A histidine at the start of the helix lining the peptide groove is the landmark of this target, the PDZ domain of human protein lin-7 homolog B. Every structure and binding effect below is computed, and none has been measured at the bench.

Target: VVELPKTDEGLGFNIMGGKEQNSPIYISRVIPGGVADRHGGLKRGDQLLSVNGVSVEGEQHEKAVELLKAAQGSVKLVVRYTP

Starting minibinder: SNMFRALVAFLRRQLPTFSGRRRRIVRRFLRRVNEGIAFEFIDFIGLYVNGKPSEKAEARRLLRRVSEKTGLSEDEIKVVANIFAKYFSRV

Modelled complex:
């Protein structure tokens, strides 16, 4: 579990993929100097499994974006590294 | 990696639906792509779709590198990137 503060600069990473691509949702890039980079714990290639307890496995790309952007205060992410 | 395989699988699955020019571009991209090129391309897409003005120089550098390594023009790389545009987001 990675817990990141939600600030007006965002969470500091990119995601790719989703149900529309027949793909898991992946962390595609951790933005240098951003929130996620400064906190640590997220890596490119991690699969995003849930956001604040809500599963995003098998979900549309836009649903995952909605959950991440709607979060307030802090965001608990469950990820799985898949080499 | 699984991200690389997912990118390739998506392009291969979509390939029959593309126009002649787009199909030829994607086929050429797939012939050249490897894991290293794919990661540079993925970084490029993120900056291309969601980048800040301060990140323009990095986006241009990545585009140049992917173009050089694949033999596709920068405009052709953008054709491939646009296929992914709605499936990349900055959060």
């Amino acid at each position: 579990v990675v817990e990141l503060p939600k600030t007006d600069e965002g969470l500091g990473f990119n995601i790719m993929g989703g149900k529309e691509q027949n793909s898991p949702i992946y962390i595609s890039r951790v933005i240098p100097g951003g929130v996620a980079d400064r906190h640590g714990g997220l890596k490119r290639g991690d699969q995003l499994l849930s956001v604040n307890g809500v599963s995003v496995e098998g979900e549309q790309h836009e649903k995952a974006v909605e959950l991440l952007k709607a979060a307030q205060g802090s965001v608990k992410l469950v990820v799985r590294y898949t080499p | 990696s699984n991200m690389f395989r997912a990118l390739v699988a998506f392009l291969r699955r979509q390939l029959p639906t593309f126009s002649g020019r787009r199909r030829r571009i994607v086929r050429r991209f797939l012939r050249r792509v490897n894991e290293g090129i794919a990661f540079e391309f993925i970084d490029f897409i993120g900056l291309y779709v969601n980048g800040k003005p301060s990140e323009k120089a990095e986006a241009r550098r990545l585009l140049r590198r992917v173009s050089e390594k694949t033999g596709l023009s920068e405009d052709e790389i953008k054709v491939v990137a646009n296929i992914f545009a709605k499936y990349f987001s900055r959060v």

The binder lays its C-terminal tail in the groove, where Ser89 hydrogen-bonds to that histidine, target His61, and Val91 rests against target Phe13 and Leu68. Its helices cover the neighboring surface around target Met16, Arg29 and Arg44. All swaps are in the binder, and each candidate is built on and compared with the incumbent, the best design so far.

## Candidate 1

N2R+R5P+E58D+S89N comes out level with the start in the prediction and is dropped. Binder Asn89 preserves the hydrogen bond to target His61 and adds contact with target Val65, while the shorter Asp58 loses the salt bridge to target Arg29. Gains and losses may cancel.

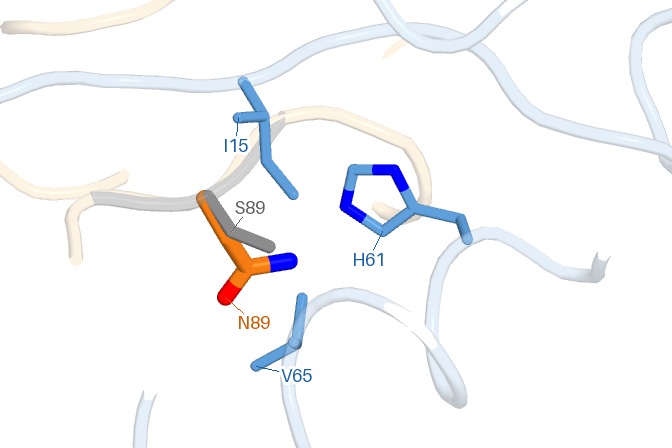
S89N beside target Ile15, His61 and Val65, with the old side chain gray, the new one orange and target residues blue. Only one of the repeated predictions is pictured each time, with dashes for its possible hydrogen bonds; the text follows the consensus of the predictions, so the two can differ.

## Candidate 2

N2Y+D43W+G46K falls far behind in the prediction. The binder cannot be placed reliably, so there are no new contacts to interpret. Removing Asp43, which paired with target Arg29 and Arg44, is one plausible cause.

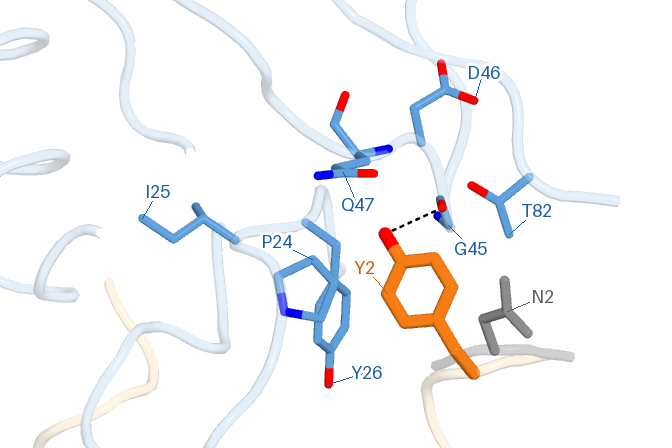
N2Y with nearby target residues, including Tyr26 and Thr82.

## Candidate 3

L7I+G20P+F39L+S54E is expected to be a stronger binder and becomes the incumbent. Ile7 gains a hydrophobic contact with target Met16. Leu39 lies against target Arg44, as phenylalanine did, and adds a hydrogen bond through its backbone. Pro20 and Glu54 make no lasting target contact, and no single swap can take the credit.

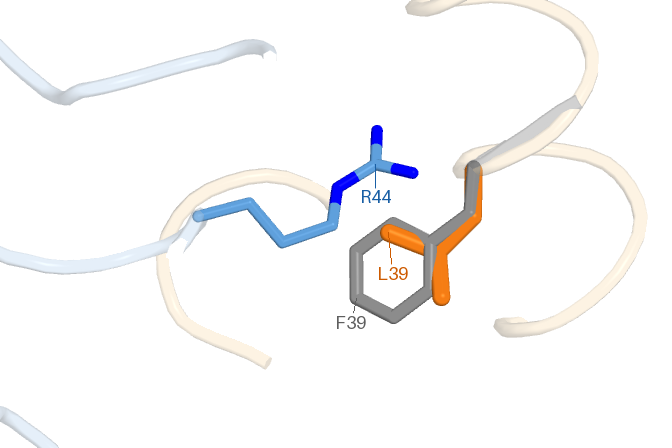
F39L next to target Arg44.

## Candidate 4

I7F+Q14L+F88L ties in the prediction, so the incumbent stays. Phe7 gives up the contact with target Met16, whereas Leu88 retains its own and also reaches target Asn14. Binder position 14 stays off the interface. An aromatic ring appears optional at 88.

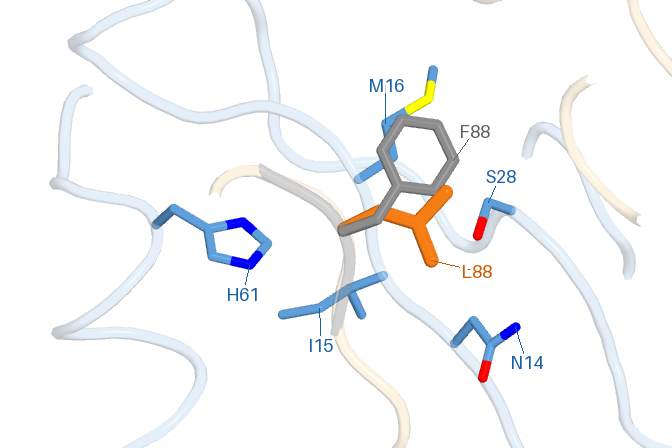
F88L among target residues including Asn14 and Met16.

## Candidate 5

A6S+I7F+Q14L+F88L also leaves predicted binding about unchanged and is not kept. The extra swap turns a glancing contact with target Tyr26 into a hydrogen bond from Ser6, with no evident benefit.

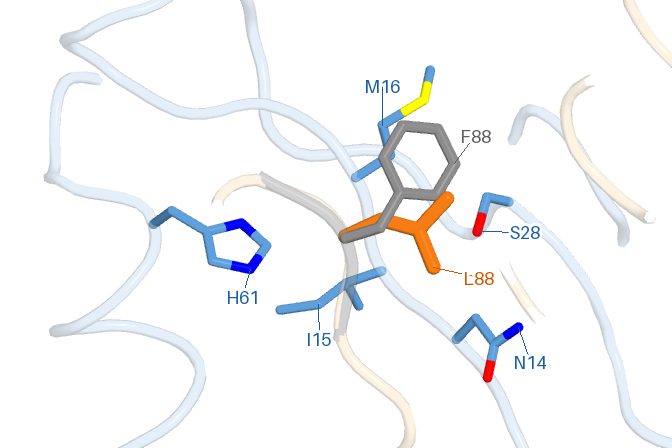
F88L with target Asn14, Ile15, Met16, Ser28 and His61.

## Candidate 6

With R12Y+Q14K+E54S, the prediction is again a draw and the incumbent holds. None of these positions engages the target steadily, before or after. Restoring Ser54 at no apparent cost suggests Glu54 was not central to the earlier gain.

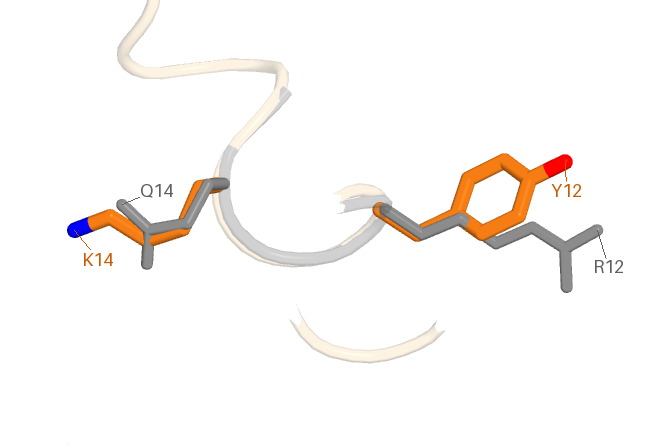
R12Y and Q14K, with no target residue near enough to draw.

## Candidate 7

F10R+S89M+V91Y is expected to be a far weaker binder. Arg10 adds a hydrogen bond to target Gln21, but Met89 loses the one to target His61. Tyr91 touches more of the terminal pocket than valine did, yet shifts a backbone bond from target Leu11 to Gly12. The larger side chains may seat the tail poorly.

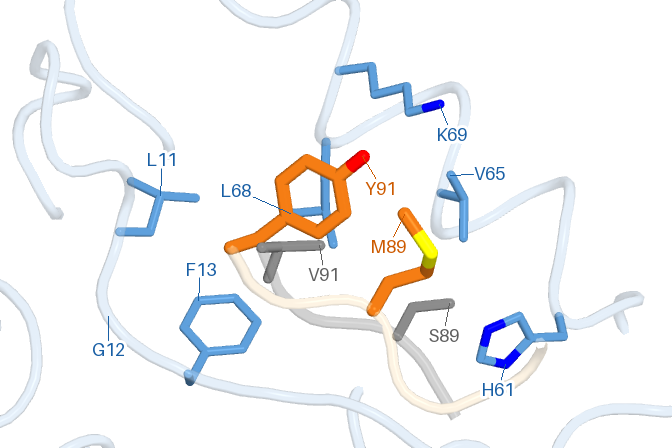
V91Y and S89M near target Phe13, His61, Val65 and Leu68.

## Candidate 8

G46A+L63A+Y87G comes out ahead in the prediction, and all three swaps carry forward. Ala46 settles against target Asn14, and Ser89 gains a backbone hydrogen bond to the same residue. Gly87 sheds the ring's contacts with target Glu20 and Gln21 but keeps its backbone bonds to target Gly17 and His61. Ala63 is outside the interface. Which swap helps is unresolved.

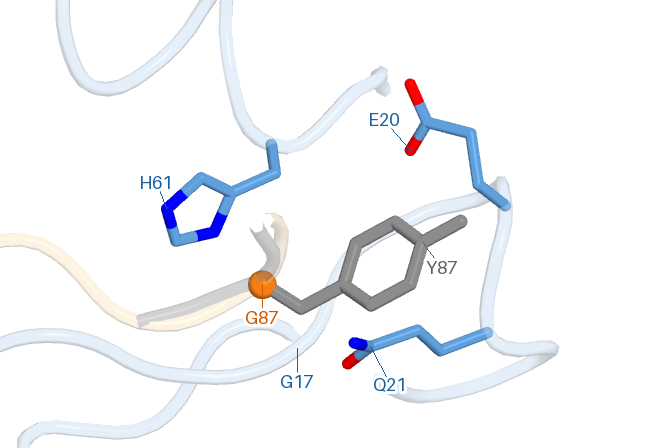
Y87G with target Gly17, Glu20, Gln21 and His61.

## Candidate 9

The prediction puts F10H+R13Q+D43Y+L47E behind the incumbent. Tyr43 still touches target Arg29 and Arg44, hydrogen-bonding to the latter, but aspartate's salt bridges are gone. A new bridge from Glu47 to target Arg29 apparently cannot compensate. Contacts at binder positions 10 and 13 change little.

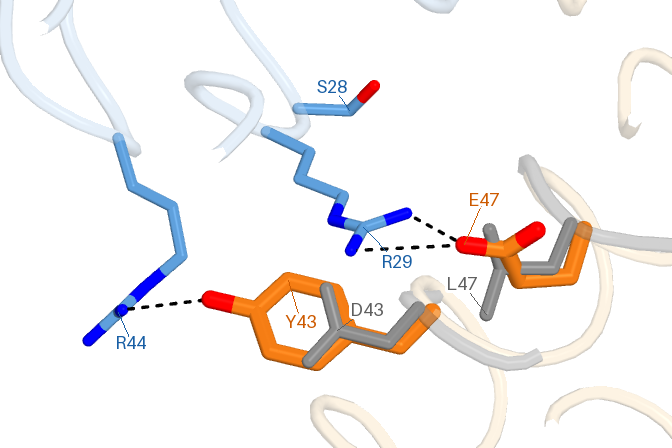
D43Y and L47E beside target Ser28, Arg29 and Arg44.

## Candidate 10

V26A+A38G+A46G+G87A is expected to bind about as well as the incumbent and is set aside. Gly46 loosens the contact with target Asn14, while Ala87 picks up target Gln21, possibly an even trade. The other two swaps lie off the interface.

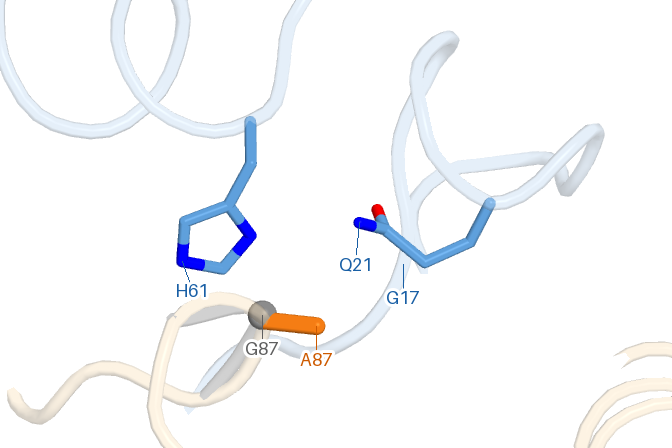
G87A with target Gly17, Gln21 and His61.

## Candidate 11

S89V alone lands far behind in the prediction. Valine keeps the backbone pairing with target Ile15 and touches target His61 and Val65, but it has no hydroxyl to bond with the histidine. The backbone bond to target Asn14 also disappears. Since asparagine was tolerated in Candidate 1, the likely requirement is a polar partner for the histidine.

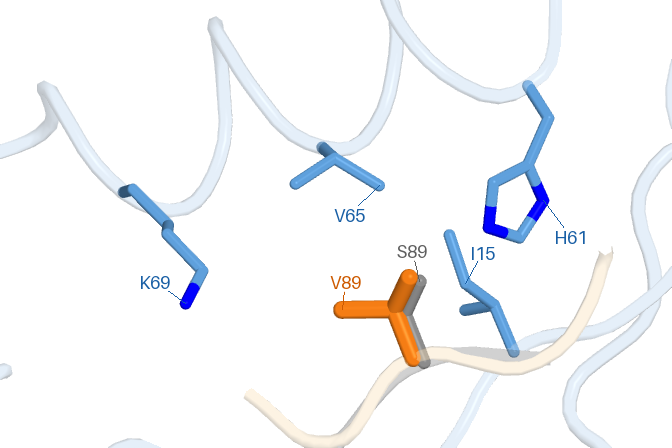
S89V amid target Ile15, His61, Val65 and Lys69.

## Candidate 12

A6W+A46Y+L47E+E55W gives a much weaker predicted binder. Trp6 spreads over target Met16, Gln21 and Ser23, Tyr46 stays against target Asn14, and Glu47 pairs with target Arg29. Meanwhile, Ile42 loses target Ser28 and Ser89 loses its bond to target Asn14. The added bulk may disturb the fit of the helices.

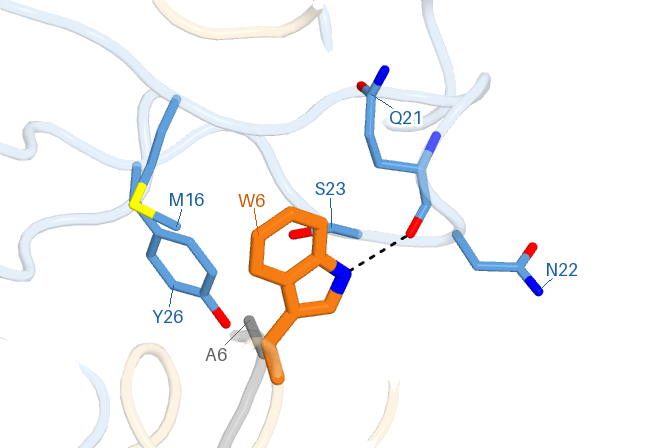
A6W near target Met16, Gln21, Asn22, Ser23 and Tyr26.

## Candidate 13

K86I+S89L+V91T trails by a wide margin in the prediction. Leu89 loses serine's hydrogen bonds to target Asn14, Ile15 and His61. Thr91 brings a hydroxyl into a hydrophobic pocket and loses the backbone pairing with target Leu11. Position 86 remains peripheral, so a loosened strand is the likelier explanation.

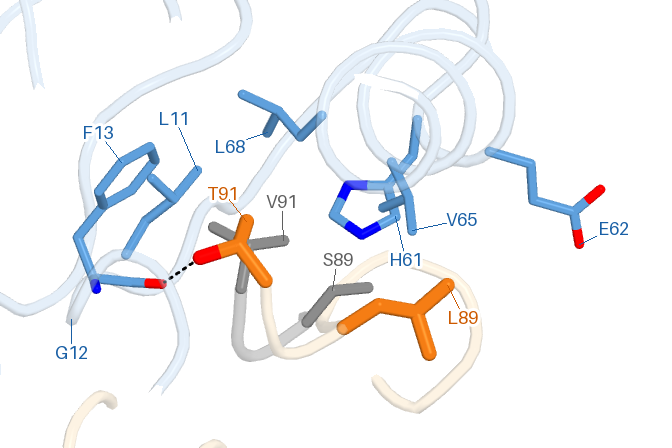
V91T and S89L with target residues including Leu11, Phe13 and His61.

## Candidate 14

D43V+A46S+F88Y is expected to bind much more weakly. Ser46 and Tyr88 both gain contact with target Ser28, but Val43 only grazes target Arg29 and Arg44, where aspartate formed salt bridges. The missing charge is again a suspect, though it is not isolated.

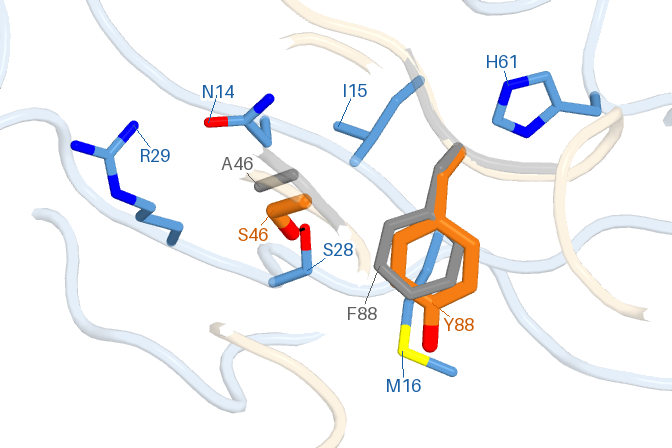
F88Y and A46S near target Asn14, Met16, Ser28 and Arg29.

## Candidate 15

L39F+K86P+G87Y finishes even in the prediction and is not adopted. Phe39 loses the backbone bond to target Arg44, Tyr87 regains target Glu20 and Gln21, and Pro86 stays at the rim. Two earlier swaps can thus be undone together here, which cautions against crediting either.

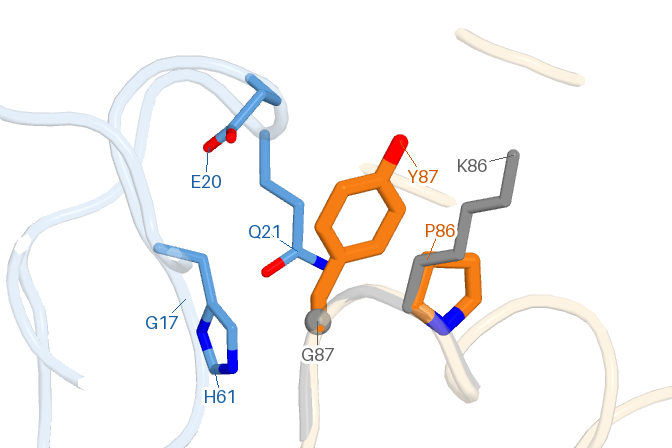
G87Y and K86P with target Gly17, Glu20, Gln21 and His61.

## Candidate 16

E35P comes out ahead in the prediction and becomes the incumbent. Neither residue makes lasting target contact from this spot in the binder's third helix, so the contacts do not explain the gain. Proline might favor a useful local backbone shape.

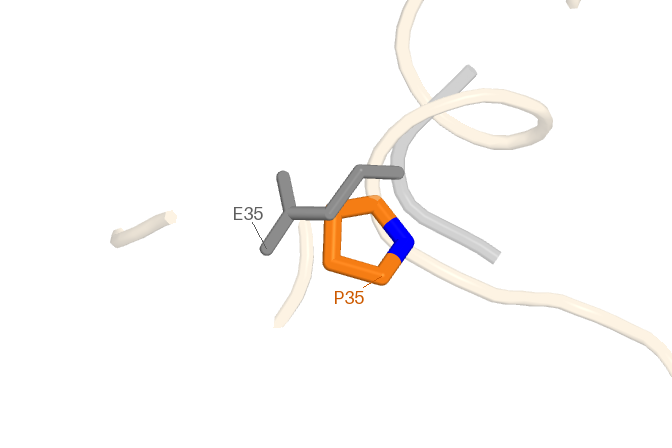
E35P, with no target residue close enough to show.

## Candidate 17

R13K+D43I+R90Y ends up far behind in the prediction. Tyr90 removes a positive charge near target Arg29, keeps contact with target Ile31 and bonds to the backbone of target Glu9, while Lys13 stays marginal. Ile43, however, forfeits the salt bridge to target Arg44, which may outweigh those gains.

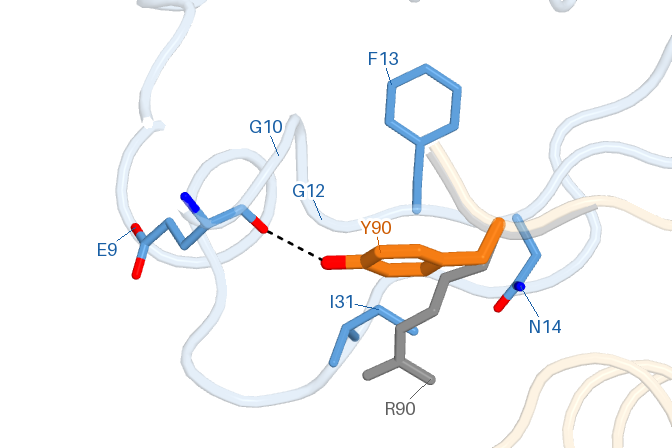
R90Y near target residues including Glu9, Gly12 and Ile31.

## The resulting design

Candidate 16 is the overall best and is expected to be a far stronger binder than the start. It carries L7I+G20P+E35P+F39L+G46A+S54E+L63A+Y87G.

Final sequence: SNMFRAIVAFLRRQLPTFSPRRRRIVRRFLRRVNPGIALEFIDFIALYVNGKPEEKAEARRLARRVSEKTGLSEDEIKVVANIFAKGFSRV

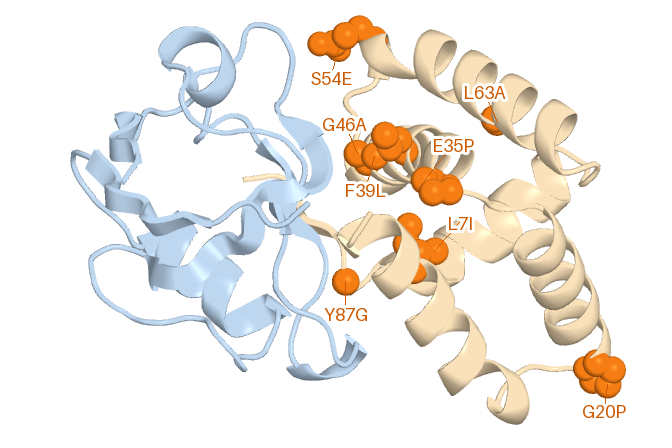
The whole final complex, with the target pale blue, the binder pale orange and side chains that differ from the start as orange spheres.

The predictions favor a tail that pairs its backbone with the groove and offers target His61 a small polar partner at binder position 89, serine or perhaps asparagine. They favor a compact, hydrophobic Val91 against target Phe13 and Leu68. Position 88 accepts phenylalanine or leucine over target Met16, and position 87 keeps its backbone bonds as glycine, alanine or tyrosine.

Outside the groove, the favored design covers target Met16 with hydrophobic Met3 and Ile42, and keeps acidic Asp43 facing target Arg44. Every candidate replacing that aspartate falls behind, though always alongside other swaps.

The clearest thing to avoid is a hydrophobic residue at binder position 89. Combined swaps also argue against tyrosine or threonine at 91 and against large aromatics at 6 and 46 together. In these predictions, extra contacts are a poor substitute for a well-seated tail and its polar pairing.